Minibinder mutants against pH 6 antigen

Target, pH 6 antigen: MKMKCFAKNALAVTTLMIAACGMANASTVINSKDVSGEVTVKQGNTFHVDFAPNTGEIFAGKQPGDVTMFTLTMGDTAPHGGWRLIPTGDSKGGYMISADGDYVGLYSYMMSWVGIDNNWYINDDSPKDIKDHLYVKAGTVLKPTTYKFTGRVEEYVF

Starting binder: SLAATYARMKKADLEEQKKIAREFVKSQLGNPEVVTQAIPVFIVLLQKTAGVKKNPPEDKKGKSVTKEEVDEFLKNKDMDLLDKYLDRVTQ

Structure prediction before any mutation:
């Protein structure tokens, strides 16, 4: 050991780093792999919204748990006070509608439903994106058909 | 302004938030579009402070305020109605 064993260290402090844990596990390197990575820092985004169906498989029948139907990402680095999701058309009231005309209620993890105008709201002035899911609750029965949601996202200031 | 009012409400407890919201709405009774815009914003904050679950089950009765109730309030300017609505949404 070179190191002169360094008893001399730096530190009382340094001795803490070597902690007794692992002394018995001196090792010989038998494999190695260099790793590296880069991160790109970007200028902040302006108003942006992404609404997309869940890409996972969703099977008909009684749902065993809460199941995401759609994902919603929204954000703005410019000043704002909050966001609302306004269901439109047949989705008014917070529903997705099947091709057969069945209505199924949706719920949000991040937003609150306000019955005055039947919209979802979140008061959030952060420049970070809000990442939300619209989901059906456990026990919801789904048919093997297509379900559609339509709506509009509005960013508001106070 | 709504922004100033909201900032005051964020620093207050639930009962003071209700009082601040009532004061703002009363001061804006001549501006129904301002009141209509503000009430949803206040409800969201009040429910967060009260710990009300987001998106309560649809079978929960009396946990929401309807457009018809807000329209009745705006028509009559009856502040007792507003007090009842704010209490109801925070239970």
């Amino acid at each position: 050991m070179k190191m002169k064993c360094f008893a001399k260290n730096a530190l009382a402090v340094t001795t803490l780093m070597i902690a007794a844990c692992g002394m018995a596990n001196a090792s010989t390197v038998i494999n190695s792999k260099d790793v590296s990575g880069e991160v790109t820092v970007k200028q902040g985004n302006t108003f942006h919204v992404d609404f997309a169906p869940n890409t996972g498989e969703i099977f008909a029948g009684k749902q065993p748990g809460d199941v995401t139907m759609f994902t919603l990402t929204m954000g703005d680095t410019a000043p704002h006070g909050g966001w609302r999701l306004i269901p439109t058309g047949d989705s008014k009231g917070g529903y997705m509608i099947s091709a057969d005309g069945d209505y199924v209620g949706l719920y949000s993890y991040m937003m609150s439903w306000v019955g005055i105008d039947n919209n979802w709201y979140i008061n959030d002035d952060s420049p970070k994106d809000i990442k939300d899911h619209l989901y059906v609750k456990a026990g919801t029965v789904l048919k093997p058909t297509t379900y559609k949601f339509t709506g509009r996202v509005e960013e508001y200031v106070f | 302004s709504l922004a100033a009012t909201y900032a005051r409400m964020k620093k207050a407890d639930l009962e003071e938030q209700k009082k601040i919201a009532r004061e703002f709405v009363k001061s804006q009774l001549g501006n129904p579009e301002v009141v209509t815009q503000a009430i949803p914003v206040f409800i969201v904050l009040l429910q967060k402070t009260a710990g009300v679950k987001k998106n309560p089950p649809e079978d929960k009765k009396g946990k929401s305020v309807t457009k018809e109730e807000v329209d009745e309030f705006l028509k009559n300017k009856d502040m007792d109605l507003l007090d009842k609505y704010l209490d109801r949404v925070t239970q």

All structures and outcomes here are computed, not measured in an experiment.

1. Q: How does the binder mutation S64D affect affinity? A: Predicted affinity rises sharply, and this mutant becomes the current lead. Like serine, loop residue Asp64 hydrogen-bonds to the backbone of target Gly115. Elsewhere, binder Lys53 gains a hydrogen bond to target Ser108, and binder Lys54 and Pro56 engage target Trp113, although binder Val44 leaves target Ser112. Aspartate may help seat the whole loop.

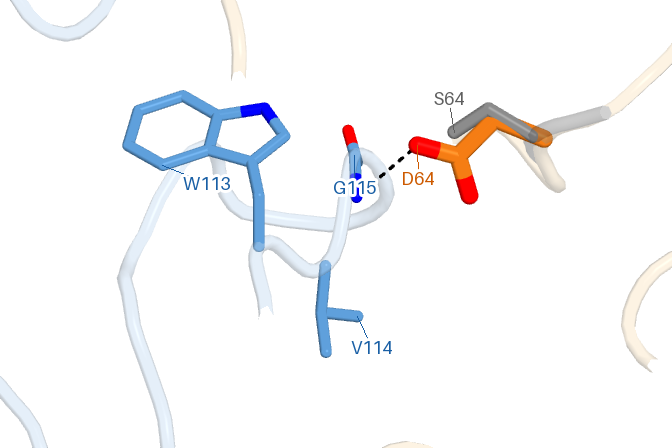
S64D near target Trp113, Val114 and Gly115, with the old side chain gray, the new one orange and target residues blue. Dashes in these pictures mark polar contacts in a single prediction; the description keeps to bonds found in a majority of the models.

2. Q: Would T66W be an upgrade? A: No, it is a large predicted downgrade. Loop residue Thr66 only grazes target Gly115 and Ile116, and the mutant cannot be placed reliably on the target. A bulky indole may disturb the loop's shape.

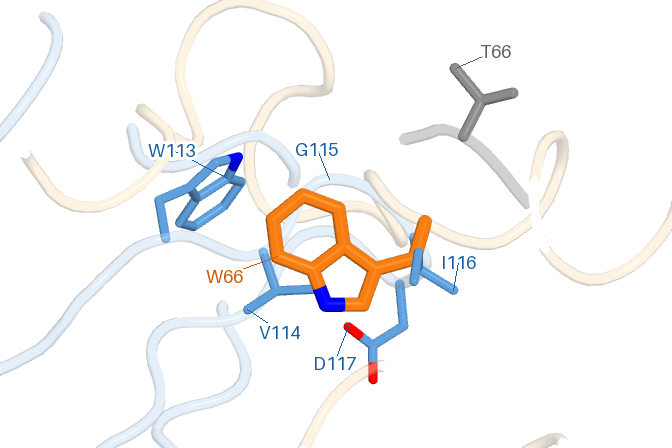
T66W overlaid on the lead's pose, near target Trp113 through Asp117.

3. Q: Does K10Q/K67R improve the fit? A: No, modelled binding is much worse. Binder Lys10 in helix 1 brushes target Asp125, while binder Lys67 in helix 4 brushes target Gly115 and Ile116. No dependable complex emerges, and such faint contacts do not reveal which mutation is responsible.

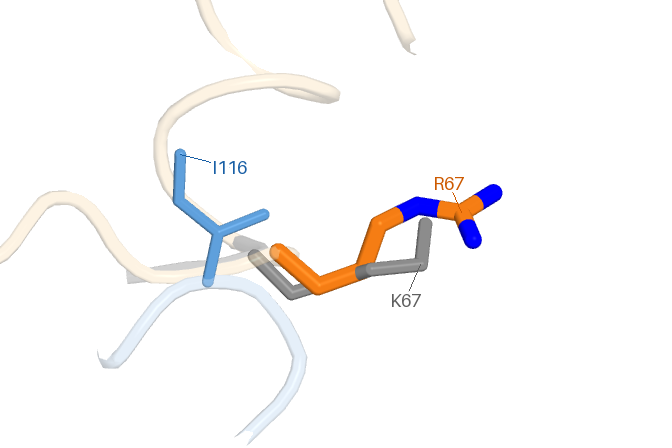
K67R overlaid on the lead's pose, near target Ile116.

4. Q: What does E58D do to affinity? A: It leaves predicted affinity about the same and is not kept. The shorter loop residue still rests against target Tyr107 and adds a hydrogen bond to it. An extra bond need not help, perhaps because it competes with water.

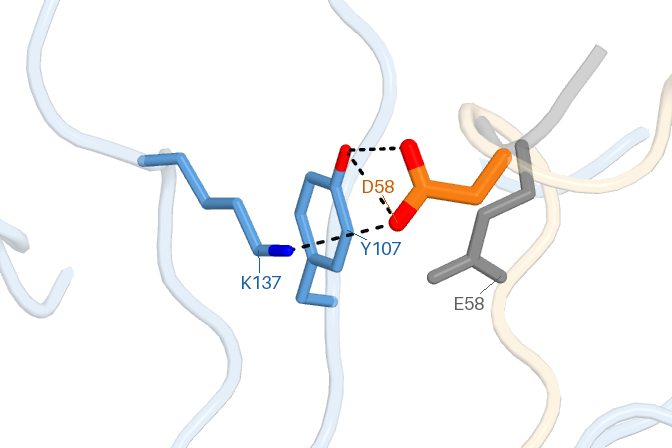
E58D with target Tyr107 and Lys137.

5. Q: Is V41F likely to improve, impair or maintain binding? A: It is expected to impair binding severely. In helix 3, Val41 lies against target Tyr156 and Phe158 while its backbone hydrogen-bonds to target Asn123. Phenylalanine keeps that packing and reaches target Tyr121 but loses the bond, suggesting that the ring displaces the helix.

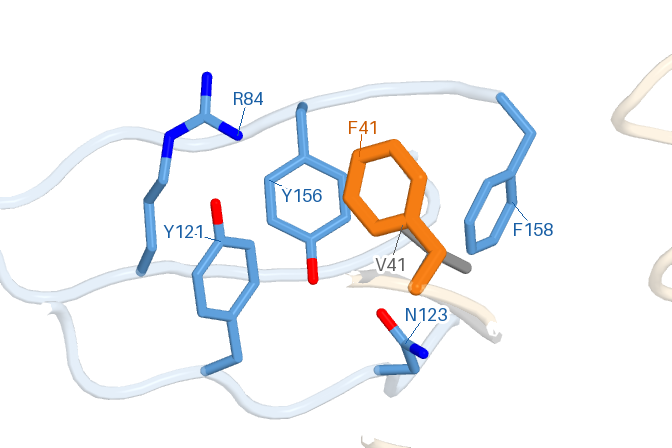
V41F with target Arg84, Tyr121, Asn123, Tyr156 and Phe158.

6. Q: Is D64L enhancing, neutral or detrimental? A: Strongly detrimental, by prediction. Leucine's side chain cannot supply the loop's hydrogen bond to target Gly115, which may explain why the mutant finds no convincing binding mode.

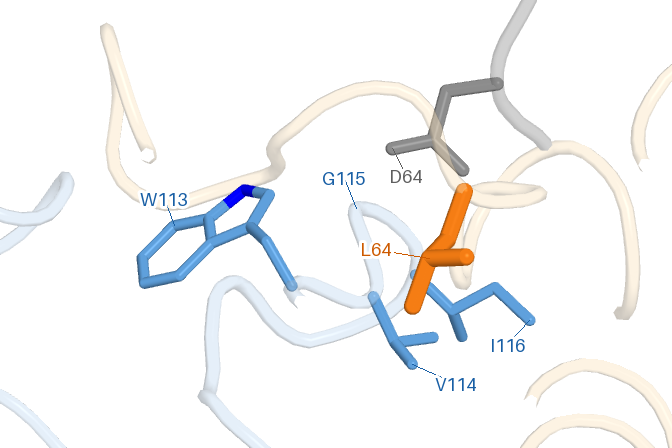
D64L overlaid on the lead's pose, near target Trp113 through Ile116.

7. Q: What effect does Q47L/T66F have on affinity? A: Computed affinity falls steeply. Binder Gln47 in helix 3 skims target Ser112 and Trp113, binder Thr66 skims target Gly115 and Ile116, and the mutant's placement is uncertain. The T66W result makes another aromatic ring in the loop suspect, but neither mutation is tested alone.

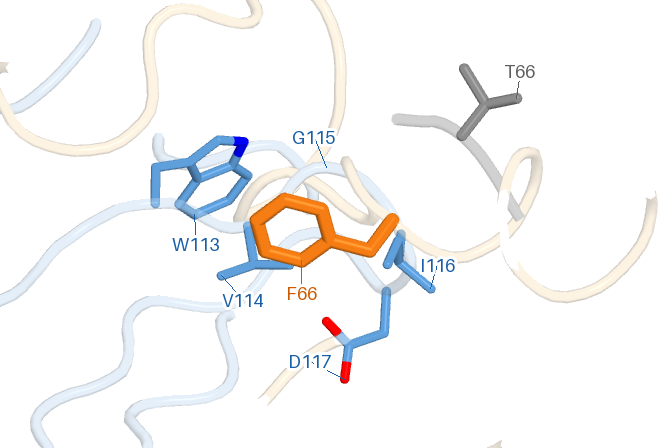
T66F overlaid on the lead's pose, near target Trp113 through Asp117.

8. Q: Would swapping in D64G be an upgrade? A: No, it is a major predicted downgrade, with no well-defined complex. Glycine removes the side chain that bonds to target Gly115 and may loosen the loop. Alongside D64L, this suggests that position 64 needs a hydrogen-bonding group.

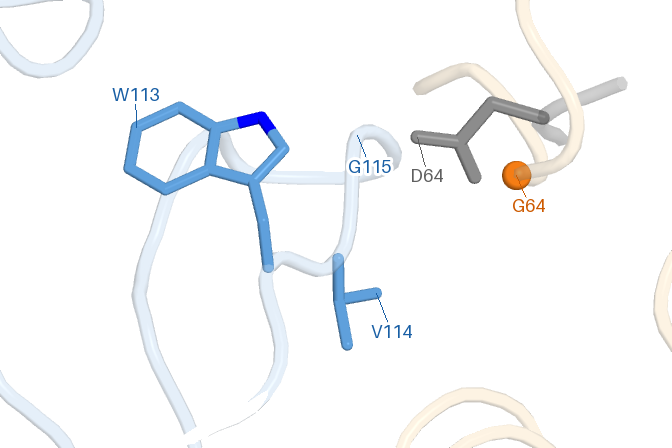
D64G overlaid on the lead's pose, near target Trp113, Val114 and Gly115.

9. Q: Does K10R/N55S improve complementarity? A: No, predicted binding worsens greatly. Arg10 in helix 1 forms a salt bridge with target Asp125, but loop residue Ser55 lacks asparagine's hydrogen bonds to target Ser108 and Trp120 and scarcely reaches target Tyr107. Binder Lys54 and Pro56 also lose contacts with target Trp113. This loop rearrangement plausibly outweighs the bridge, though the two effects are not separated.

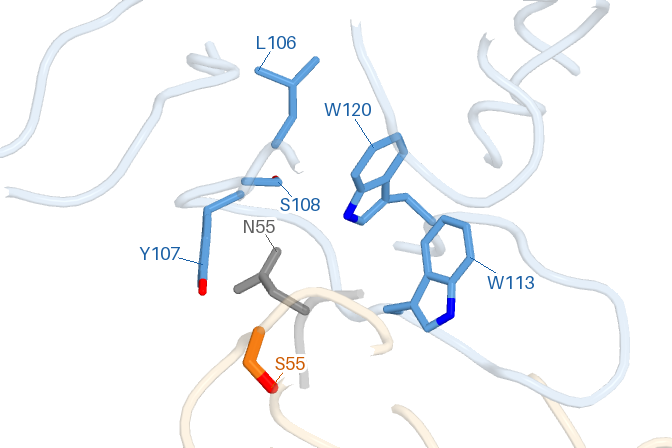
N55S with target Leu106, Tyr107, Ser108, Trp113 and Trp120.

10. Q: What happens to affinity with V44H? A: It drops substantially in the prediction. Val44 in helix 3 nestles against target Tyr121 and Asn123, whereas the mutant has no trustworthy docked position. Histidine may be too large or too polar for this spot.

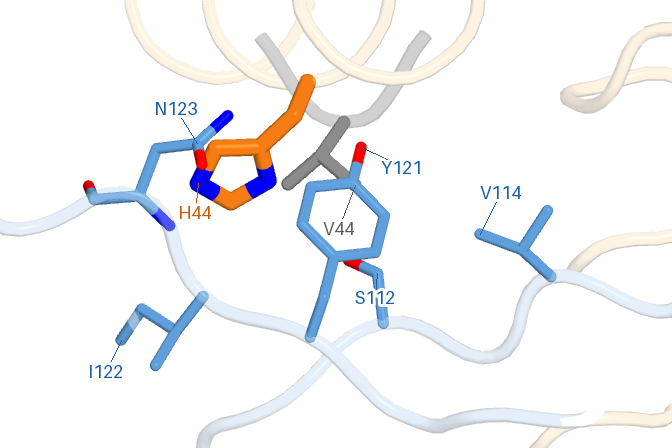
V44H with target Ser112, Val114, Tyr121, Ile122 and Asn123.

11. Q: Should P56S improve, impair or maintain binding? A: It is expected to improve binding and joins S64D in the current lead. Loop residue Pro56 contacts target Gly93, Gly94, Trp113 and Trp120; serine instead hydrogen-bonds to the backbone of target Leu106 and leans on target Tyr107. Binder Asn55 now bonds to target Ser108 and Trp120 through its backbone, and binder Pro57 covers target Trp113. Removing proline's constraint may allow this pairing.

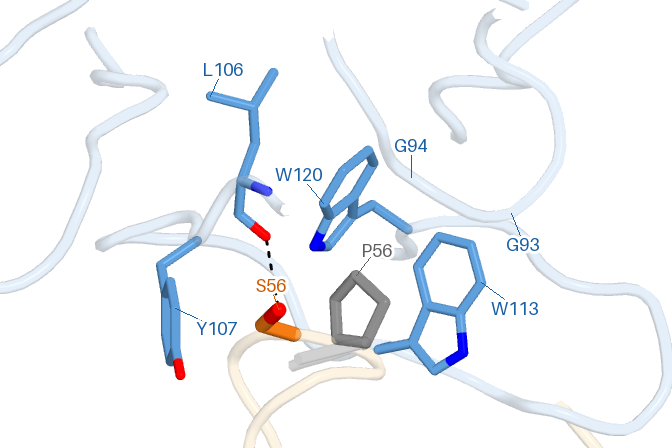
P56S with target Gly93, Gly94, Leu106, Tyr107, Trp113 and Trp120.

12. Q: Does Q47R count as enhancing, neutral or detrimental? A: Enhancing, as modelled, so it enters the current lead. Gln47 in helix 3 has no lasting target contact by now, whereas arginine hydrogen-bonds to target Ser112 and the backbone of target Trp113. Its longer reach and multiple donors probably bridge the gap. Binder Ile43 also gains contact with target Val114.

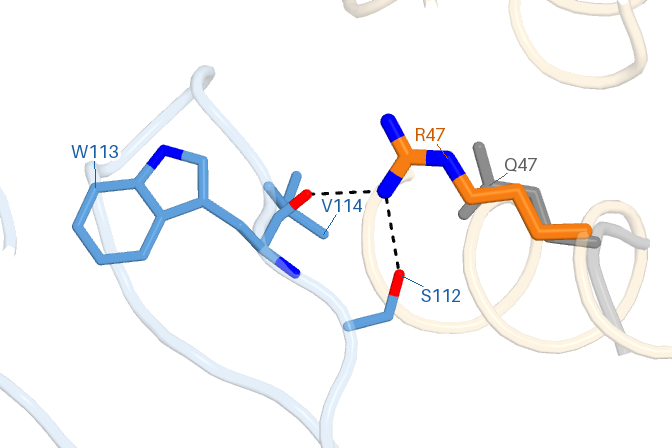
Q47R with target Ser112, Trp113 and Val114.

13. Q: How does L2S/V41L affect affinity? A: Predicted affinity decreases. Ser2 in helix 1 still meets target Phe158, and Leu41 in helix 3 keeps valine's contacts while adding target Tyr121. Binder Lys10 even gains a salt bridge to target Asp125, so the contacts do not explain the decline. Less nonpolar surface at position 2 or more bulk at 41 could contribute.

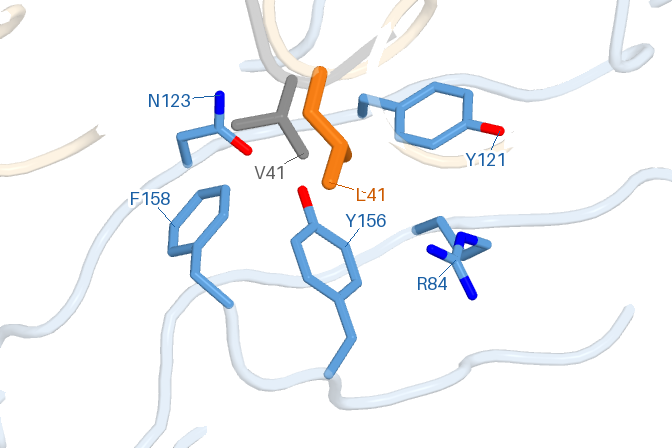
V41L with target Arg84, Tyr121, Asn123, Tyr156 and Phe158.

14. Q: Is Y6M an upgrade for binding? A: No, it is a steep computed downgrade. Tyr6 in helix 1 spans target Asn123 and Phe158, but methionine retains only the latter. Binder Ile39 also loses target Ile116, and binder Arg47 its bond to target Ser112, despite new bonds in the loop. The ring may help position the helices.

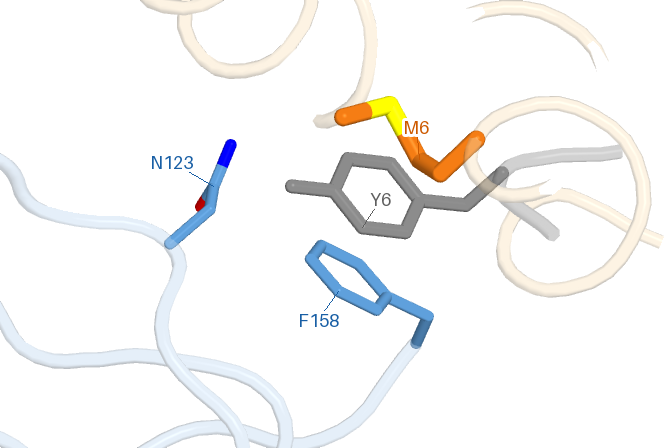
Y6M with target Asn123 and Phe158.

15. Q: Does S56W make the surfaces more complementary? A: No, modelled binding is far worse. Tryptophan spreads from the loop over target Gly94, Tyr95 and Gly105 through Tyr107, trading the hydrogen bond to target Leu106 for one to Gly94. Binder Ala3 loses target Phe158, so the added bulk may shift the whole binder.

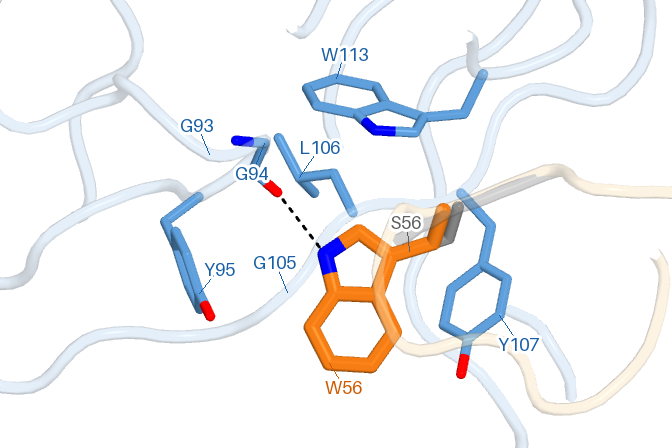
S56W with target Gly93 through Tyr95, Gly105 through Tyr107, and Trp113.

16. Q: What does L2M/I39L do to affinity? A: It raises predicted affinity, and both mutations are kept. Met2 in helix 1 stays on target Phe158 and Leu39 in helix 3 on target Ile116, which binder Lys67 stops contacting. The new shapes may suit these nonpolar partners better, but the contacts show no clear cause, and neither mutation can be credited alone.

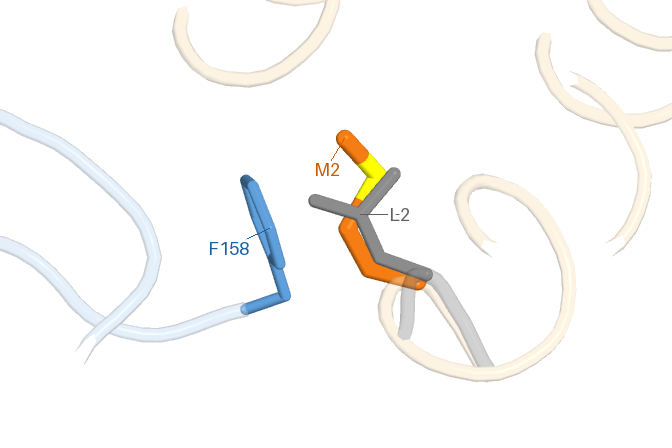
L2M with target Phe158.

The best design overall carries L2M/I39L/Q47R/P56S/S64D and ranks far above the start, with a confidently predicted interface.

Final binder: SMAATYARMKKADLEEQKKIAREFVKSQLGNPEVVTQALPVFIVLLRKTAGVKKNSPEDKKGKDVTKEEVDEFLKNKDMDLLDKYLDRVTQ

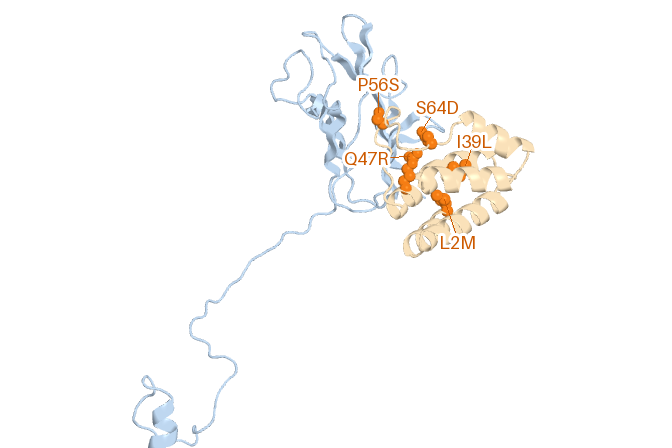
The final complex, with the target pale blue, the binder pale orange and side chains changed from the start as orange spheres.

The predictions favor nonpolar packing from the binder's helices. Met2, Ala3 and an aromatic Tyr6 gather around target Phe158, while Leu39, Pro40, Ile43 and Val70 cover target Val114 and Ile116. Compact valines suit position 41, against target Tyr156 and Phe158, and position 44, against target Tyr121 and Asn123.

They also favor hydrogen bonds to the target's backbone: a long donor, Arg47, for target Trp113; a small hydroxyl, Ser56, for target Leu106; and a short acceptor, Asp64, for target Gly115. Binder Lys54, Asn55 and Val65 add backbone pairing with target Trp113, Ser108 and Ile116, respectively.

The predictions disfavor bulky rings at binder positions 41, 44, 56 and 66, methionine in place of Tyr6, and side chains that cannot hydrogen-bond at 64.